Client: The target is the phosphocarrier protein HPr from Paenibacillus: MVTEGVTVRCQAGLHTRPAKLFALAAQRFRADITVEFEGRQAKGKSIISLLQLGAPKGSRLWVSAEGEDEREAVRALCELLRGCE

The starting antibody Fv is: VH: DVQLQESGPSLVKPSQTLSLTCSVTGDVRTHNDASWIRKFPGNRLEYMGYVEKKGEVMYNPSLKSRISITRDTSKNQYYLDLNSVTTEDTATYYCANLDRFYWGQGTLVTVSA VL: DIVLTQSPATLSVTPGNSVSLSCRASQSIFLLLHWYQQKSHESPRLLIKAATYKASGIPSRFSGSGSGTDFTLSINSVETEDFGMYFCQQNFLEMLTFGGGTKLEIK

In silico complex, binder last:
């Protein structure tokens, strides 16, 4: 398992478009992906699950992945969250 | 491990339908999606589209009116149909799983009168 | 569609020298870029996954770098078996696309 913390830089937070892009990117990986915000967990491959986190701009999230490509997944998904504006 | 094998005719006449089969063998339980890619003379690769486990498809818009990608899960087979071919459809056709990076060996299809 | 532009189109090199191949995306694809090698009459072979991760069995002389829109494949000390075509490919969006390729040939 690999875990990395990342700050959401999306202007509207983890809103519909960033959540969709995150989930689609996450689906490219075989690893099981989890996003944690303030003790709540979301399935990283589920748009609905991510939206239910309600993570606003500037939120600190924890992205975890477990599986064959866990390192690639965490790195790519955190880069996505850093670059979304 | 998973193995992919393309099969079908190597010669198709203009205006006909090109039909290819992708057969999946090995650990087929982990294989969910199939993509079709073709390589033209001159080494240009073109993504044609995919079909996923639940039957949803996505097609390259440039081929949308002519392409059909389907599957038979009981046979572990995926199919490509390309209608109304011209000589510009001459290419080596590959099936692949681009999330797991498995490629078939490819099959050259020539469209000629 | 996301356009991937590879340069140069052809790269001539003497074995033993090092080279860098460029792939530029028309919009950010973050790290969702992959590099393939394809020799004559063979299927594409994955070299680098997710911009920087070397695939299993790939020699250490191959490495990938970059993120966002600018990506590089580096080959240190090119060997004769390395000549052939190199393609970049993105899977950030559902419409996957390939670069036009770089031909690596002996000088």
């Amino acid at each position: 398992m690999v875990t990395e913390g990342v700050t959401v830089r999306c202007q509207a937070g983890l809103h519909t478009r960033p959540a969709k892009l995150f989930a689609l990117a996450a689906q490219r990986f075989r690893a099981d992906i989890t996003v944690e915000f303030e003790g709540r967990q979301a399935k990283g491959k589920s748009i609905i699950s991510l939206l239910q986190l309600g993570a606003p701009k500037g939120s600190r999230l924890w992205v975890s992945a477990e599986g064959e490509d866990e390192r690639e997944a965490v790195r790519a998904l955190c880069e996505l969250l850093r670059g979304c504006e | 491990d998973v193995q992919l094998q393309e099969s079908g005719p190597s010669l198709v006449k203009p205006s006909q339908t090109l039909s290819l089969t992708c057969s999946v063998t090995g650990d087929v339980r982990t294989h969910n999606d199939a993509s079709w890619i073709r390589k033209f003379p001159g080494n240009r690769l073109e993504y044609m589209g995919y079909v996923e486990k639940k039957g949803e498809v996505m097609y390259n818009p440039s081929l949308k009116s002519r392409i059909s990608i389907t599957r038979d899960t009981s046979k572990n087979q995926y199919y490509l149909d390309l209608n109304s071919v011209t000589t510009e459809d001459t290419a080596t056709y590959y099936c692949a799983n681009l999330d797991r990076f498995y490629w078939g060996q490819g099959t050259l299809v020539t469209v000629s009168a | 569609d996301i356009v991937l532009t590879q340069s140069p189109a052809t790269l001539s090199v003497t074995p033993g020298n090092s080279v860098s191949l460029s792939c530029r995306a028309s919009q950010s694809i973050f790290l969702l870029l992959h590099w393939y090698q394809q020799k004559s009459h063979e299927s594409p072979r994955l070299l680098i996954k997710a911009a920087t991760y070397k695939a299993s069995g790939i020699p250490s002389r191959f490495s990938g770098s970059g993120s966002g829109t600018d990506f590089t494949l580096s080959i240190n000390s090119v060997e004769t078996e390395d000549f052939g075509m190199y393609f970049c490919q993105q899977n950030f969006l559902e419409m996957l696309t390939f670069g036009g390729g770089t031909k690596l040939e002996i000088k």

Consultant: Every structure here, and every gain, loss or tie, is computed rather than measured.

Client: What do L:Leu31→His and L:Asn91→Lys do together?

Consultant: Numbering each chain sequentially, with H: for heavy, L: for light and no prefix for the target, L:Leu31 touches Arg75, Ala76 and Glu79, while L:Asn91 lies against Arg28 with a backbone hydrogen bond. Predicted binding is about unchanged. The pose shifts: histidine meets Leu80, Gly83 and Cys84, and lysine only grazes Arg75 and Glu79. Neither edit is kept.

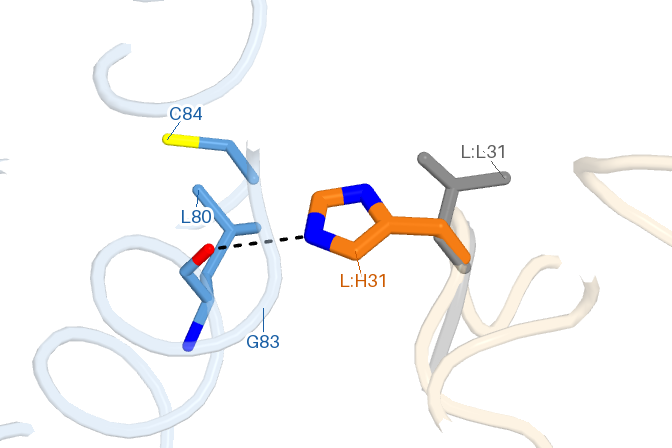
L:Leu31→His near Leu80, Gly83 and Cys84, with the old binder overlaid on the new pose, the old side chain gray, the new orange and target residues blue. These views use one predicted model apiece and draw its polar contacts as dashes; the text counts only contacts that most of the models share.

Client: And L:Leu96→Asp?

Consultant: The leucine just brushes Arg28. The calculation strongly disfavors this variant and finds no reliable pose. Aspartate might seem to suit arginine, but perhaps the charge is costly to bury here.

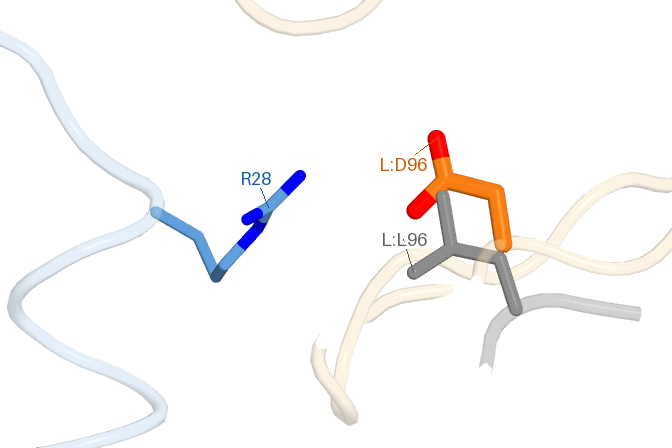
L:Leu96→Asp beside Arg28.

Client: What about L:Phe30→Tyr with L:Lys54→Arg?

Consultant: L:Phe30 rests on Glu79, Leu80 and Gly83; L:Lys54 has no lasting target contact. Predicted binding is stronger, making this the current lead. Tyrosine covers the same residues and arginine stays uninvolved, so the contacts don't explain the gain.

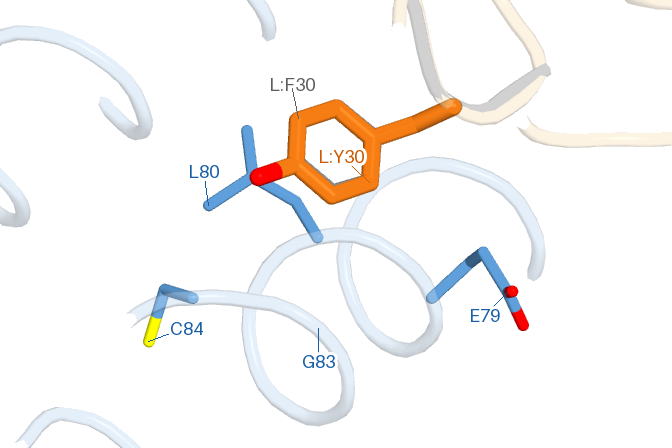
L:Phe30→Tyr with Glu79, Leu80, Gly83 and Cys84.

Client: How does L:Tyr53→Gln fare?

Consultant: The tyrosine lies across Arg71, Glu72 and Arg75, hydrogen bonding to the Arg71 backbone. Predicted binding is much weaker, with no dependable pose. Flexible glutamine probably cannot replace a flat ring against those long side chains.

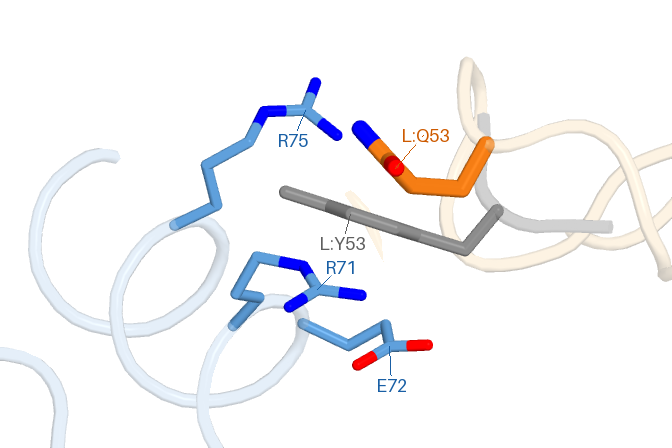
L:Tyr53→Gln with Arg71, Glu72 and Arg75.

Client: Suppose we take L:Tyr53→Phe and L:Asn91→Phe.

Consultant: L:Tyr53 has those same partners, and L:Asn91 sits against Arg28. The pair is favored by the calculation and joins the current lead. L:Phe53 keeps the packing without the hydrogen bond, and L:Phe91 reaches both Arg28 and Phe29. That added aromatic contact may help, though neither edit is isolated. Meanwhile, L:Tyr30 loses Glu79, and L:Leu93 its backbone bond to Arg28.

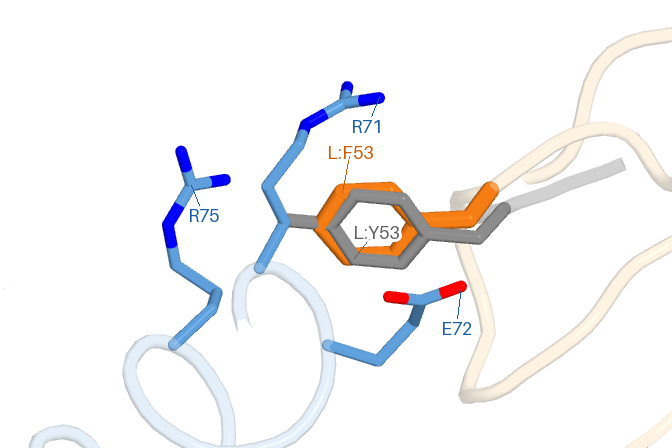
L:Tyr53→Phe with Arg71, Glu72 and Arg75.

Client: What happens with L:Leu32→Phe?

Consultant: The leucine contacts Ala25 and Phe29. Predicted binding is much stronger, and the current lead takes this edit. The ring adds Ala76 and Leu80, apparently filling a hydrophobic patch between helices more completely. Both contacts just lost return, and L:Phe92 meets Leu80.

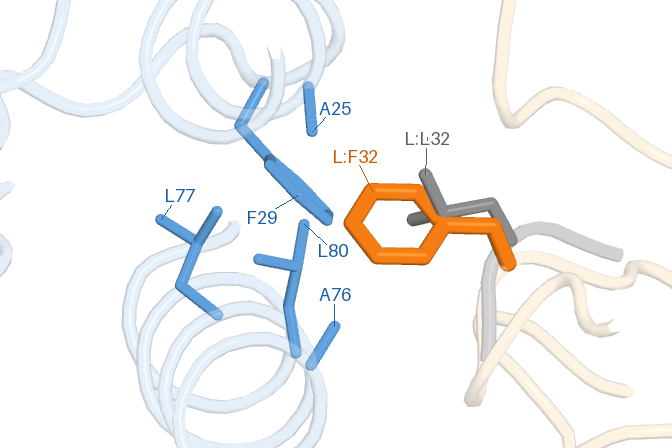
L:Leu32→Phe among Ala25, Phe29, Ala76, Leu77 and Leu80.

Client: And H:Val28→Leu?

Consultant: The valine makes no consistent target contact. The calculation rates the variant about level, so it is not adopted. Leucine also stays clear, and light-chain contacts merely reshuffle.

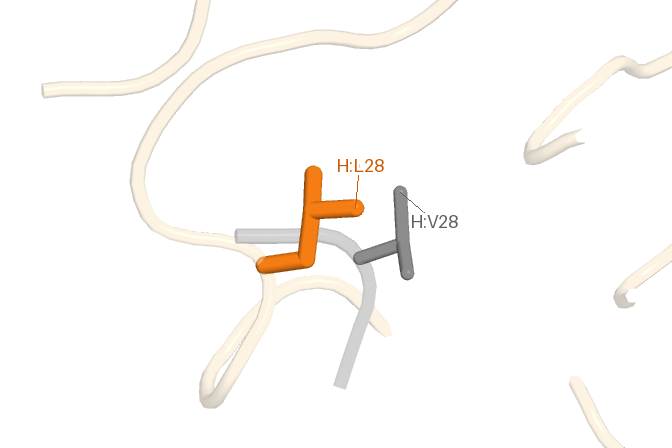
H:Val28→Leu, with no target residue close enough to draw.

Client: What of H:Leu98→Phe with H:Asp99→Gln?

Consultant: H:Leu98 is off the interface, and H:Asp99 skims Arg30. Predicted binding hardly moves, and the current lead stands. Phenylalanine stays off the target, while glutamine settles against Arg30, suggesting that the negative charge is dispensable.

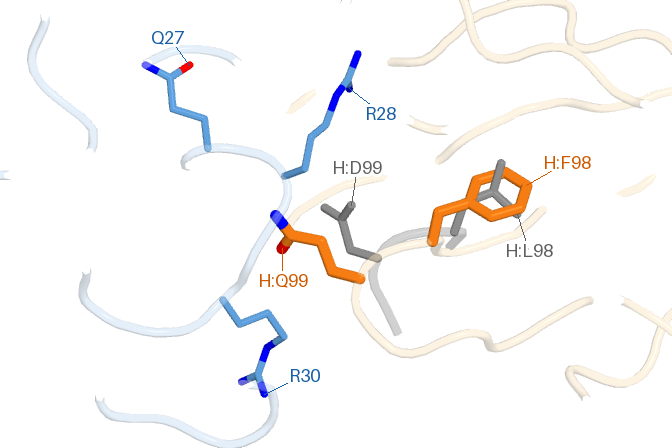
H:Asp99→Gln and H:Leu98→Phe, with Gln27, Arg28 and Arg30.

Client: And H:Val28→Ser with H:Leu98→Phe?

Consultant: Neither old residue holds on to the target. The calculation shows no real preference, so neither edit is retained. Their replacements also lack steady contacts, and L:Phe92 picks up Leu21 without apparent benefit.

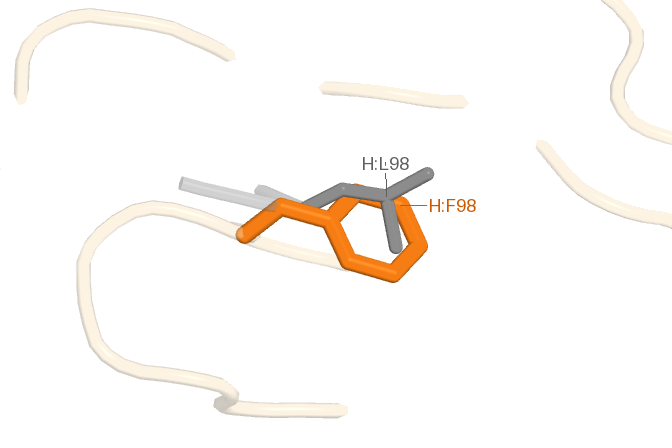
H:Leu98→Phe, with no target residue within drawing range.

Client: How about H:Leu98→Phe with L:Leu31→Ala?

Consultant: H:Leu98 has no regular partner, while L:Leu31 spans Arg75, Ala76 and Glu79. Predicted binding is far weaker. Alanine reaches only Ala76, and new contacts at Arg30 and Leu21 don't compensate. Since both earlier variants with H:Phe98 were neutral, lost helix coverage is the likelier cause.

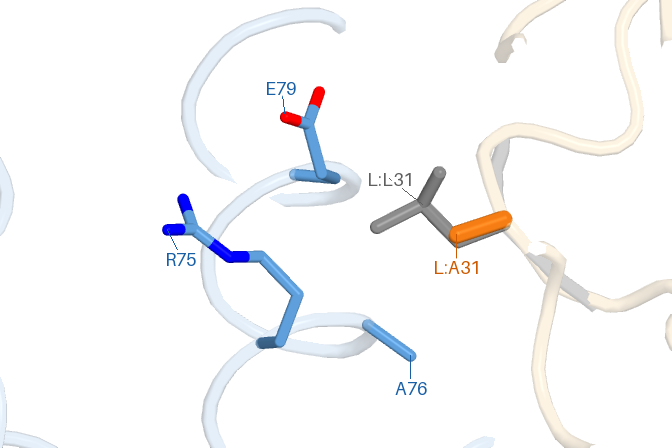
L:Leu31→Ala with Arg75, Ala76 and Glu79.

Client: What comes of L:Phe53→Tyr with L:Phe92→Gln?

Consultant: L:Phe53 covers Arg71, Glu72 and Arg75; L:Phe92 touches Leu80 and makes a backbone hydrogen bond to Arg28. This combination is heavily disfavored by the calculation, and its pose is uncertain. Earlier leads accommodated L:Tyr53, so suspicion falls on polar glutamine facing Leu80, though that remains an inference.

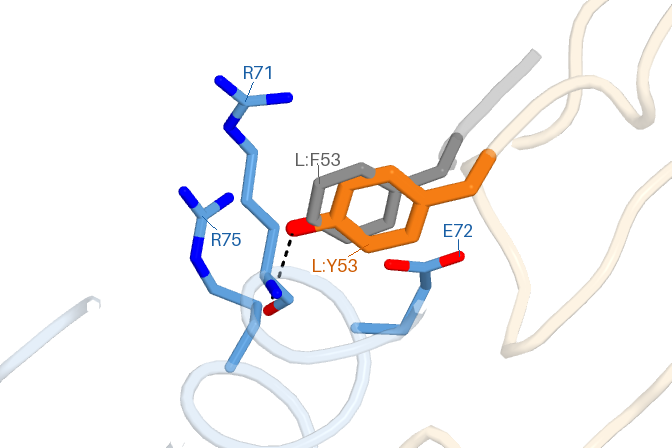
L:Phe53→Tyr with Arg71, Glu72 and Arg75.

Client: And H:Leu98→Phe alone?

Consultant: Again, the leucine has no stable target contact. Predicted binding is essentially the same, leaving the current lead in place. The ring stays unengaged, although H:Asp99 gains a salt bridge with Arg30. This supports attributing the earlier drop to L:Leu31→Ala.

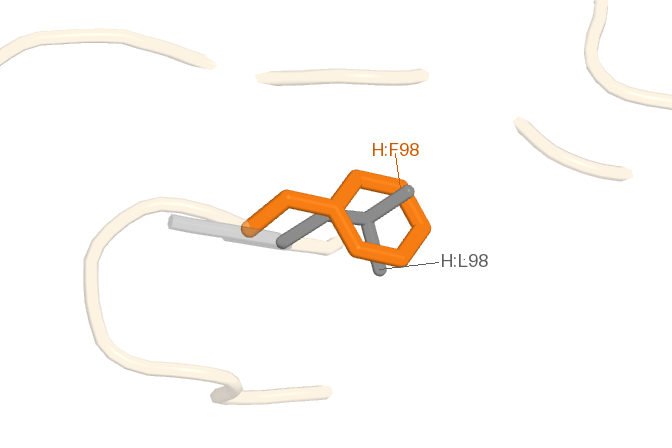
H:Leu98→Phe, with no target residue near enough to show.

Client: What does L:Tyr30→Leu do?

Consultant: The tyrosine lies over Glu79, Leu80 and Gly83. Predicted binding comes out much weaker. Leucine misses Gly83, and L:Phe92 trades Leu80 for Leu21. Glycine leaves the backbone exposed, and a flat ring, whether phenylalanine or tyrosine, probably covers it better.

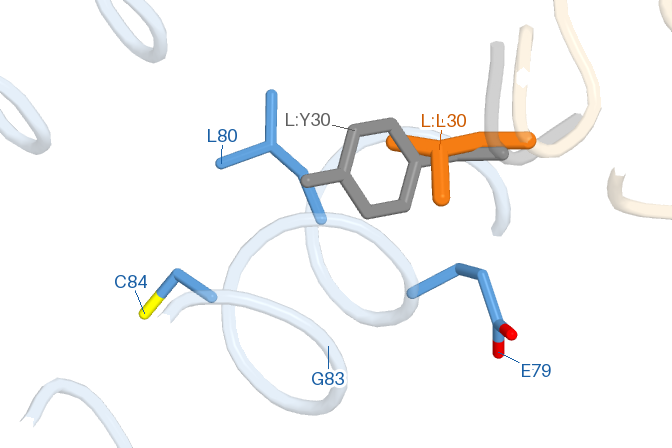
L:Tyr30→Leu with Glu79, Leu80, Gly83 and Cys84.

Client: Consider L:Phe53→Trp with L:Leu96→Trp.

Consultant: L:Phe53 meets Arg71, Glu72 and Arg75, and L:Leu96 is at the fringe of Arg28. The calculation disfavors the pair by a wide margin. L:Trp53 loses Arg75, and L:Trp96 presses against Arg28, which loses its bond to the L:Leu93 backbone. Either ring may be too bulky.

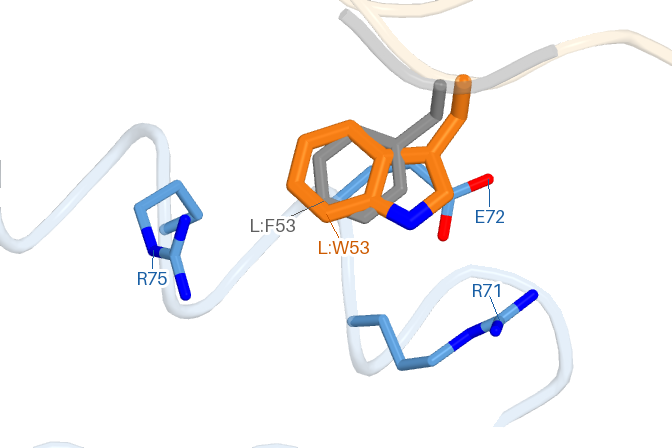
L:Phe53→Trp with Arg71, Glu72 and Arg75.

Client: And L:Glu94→Arg with L:Leu96→Phe?

Consultant: L:Glu94 has a backbone hydrogen bond to Arg28, which L:Leu96 only grazes. Predicted binding stays about even, so neither edit is kept. L:Arg94 disengages, and L:Phe91 and L:Leu93 lose their backbone bonds to Arg28. Possibly in compensation, L:Phe96 rests against Arg28 and H:Asp99 forms a salt bridge with it.

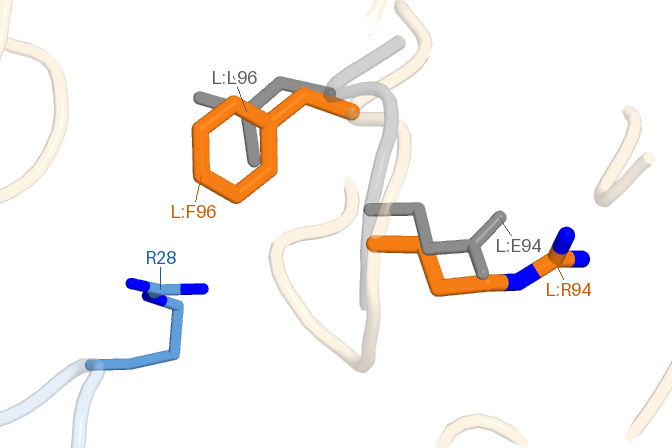
L:Glu94→Arg and L:Leu96→Phe beside Arg28.

Client: Which design is best overall?

Consultant: The current lead, carrying L:Phe30→Tyr, L:Leu32→Phe, L:Tyr53→Phe, L:Lys54→Arg and L:Asn91→Phe. Its interface is confidently modelled, and predicted binding is far stronger than at the start. Its sequence is: VH: DVQLQESGPSLVKPSQTLSLTCSVTGDVRTHNDASWIRKFPGNRLEYMGYVEKKGEVMYNPSLKSRISITRDTSKNQYYLDLNSVTTEDTATYYCANLDRFYWGQGTLVTVSA VL: DIVLTQSPATLSVTPGNSVSLSCRASQSIYLFLHWYQQKSHESPRLLIKAATFRASGIPSRFSGSGSGTDFTLSINSVETEDFGMYFCQQFFLEMLTFGGGTKLEIK

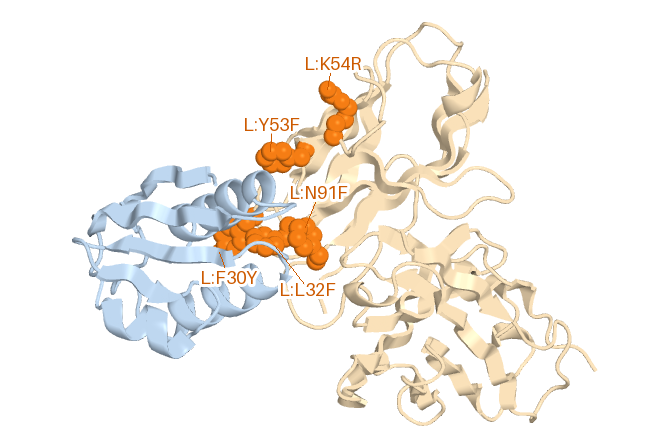
The final complex, with the target pale blue, the binder pale orange and side chains differing from the start as orange spheres.

Client: So what does this target want from a binder?

Consultant: The predictions favor a largely aromatic light-chain surface. The clearest gain is L:Phe32 filling the patch of Ala25, Phe29, Ala76 and Leu80. Around it, they favor a ring at L:30 over Gly83, leucine's reach at L:31, a single ring at L:53 across Arg71, Glu72 and Arg75, and probably phenylalanines at L:91 and L:92. In the model, the backbone of L:91 through L:94 holds Arg28, and L:Lys49 pairs with Glu72. The heavy-chain edits tried make little difference.

The calculation argues against shrinking L:30 or L:31, glutamine at L:53 and aspartate at L:96. On evidence from paired edits only, it also discourages glutamine at L:92 and tryptophans at L:53 and L:96.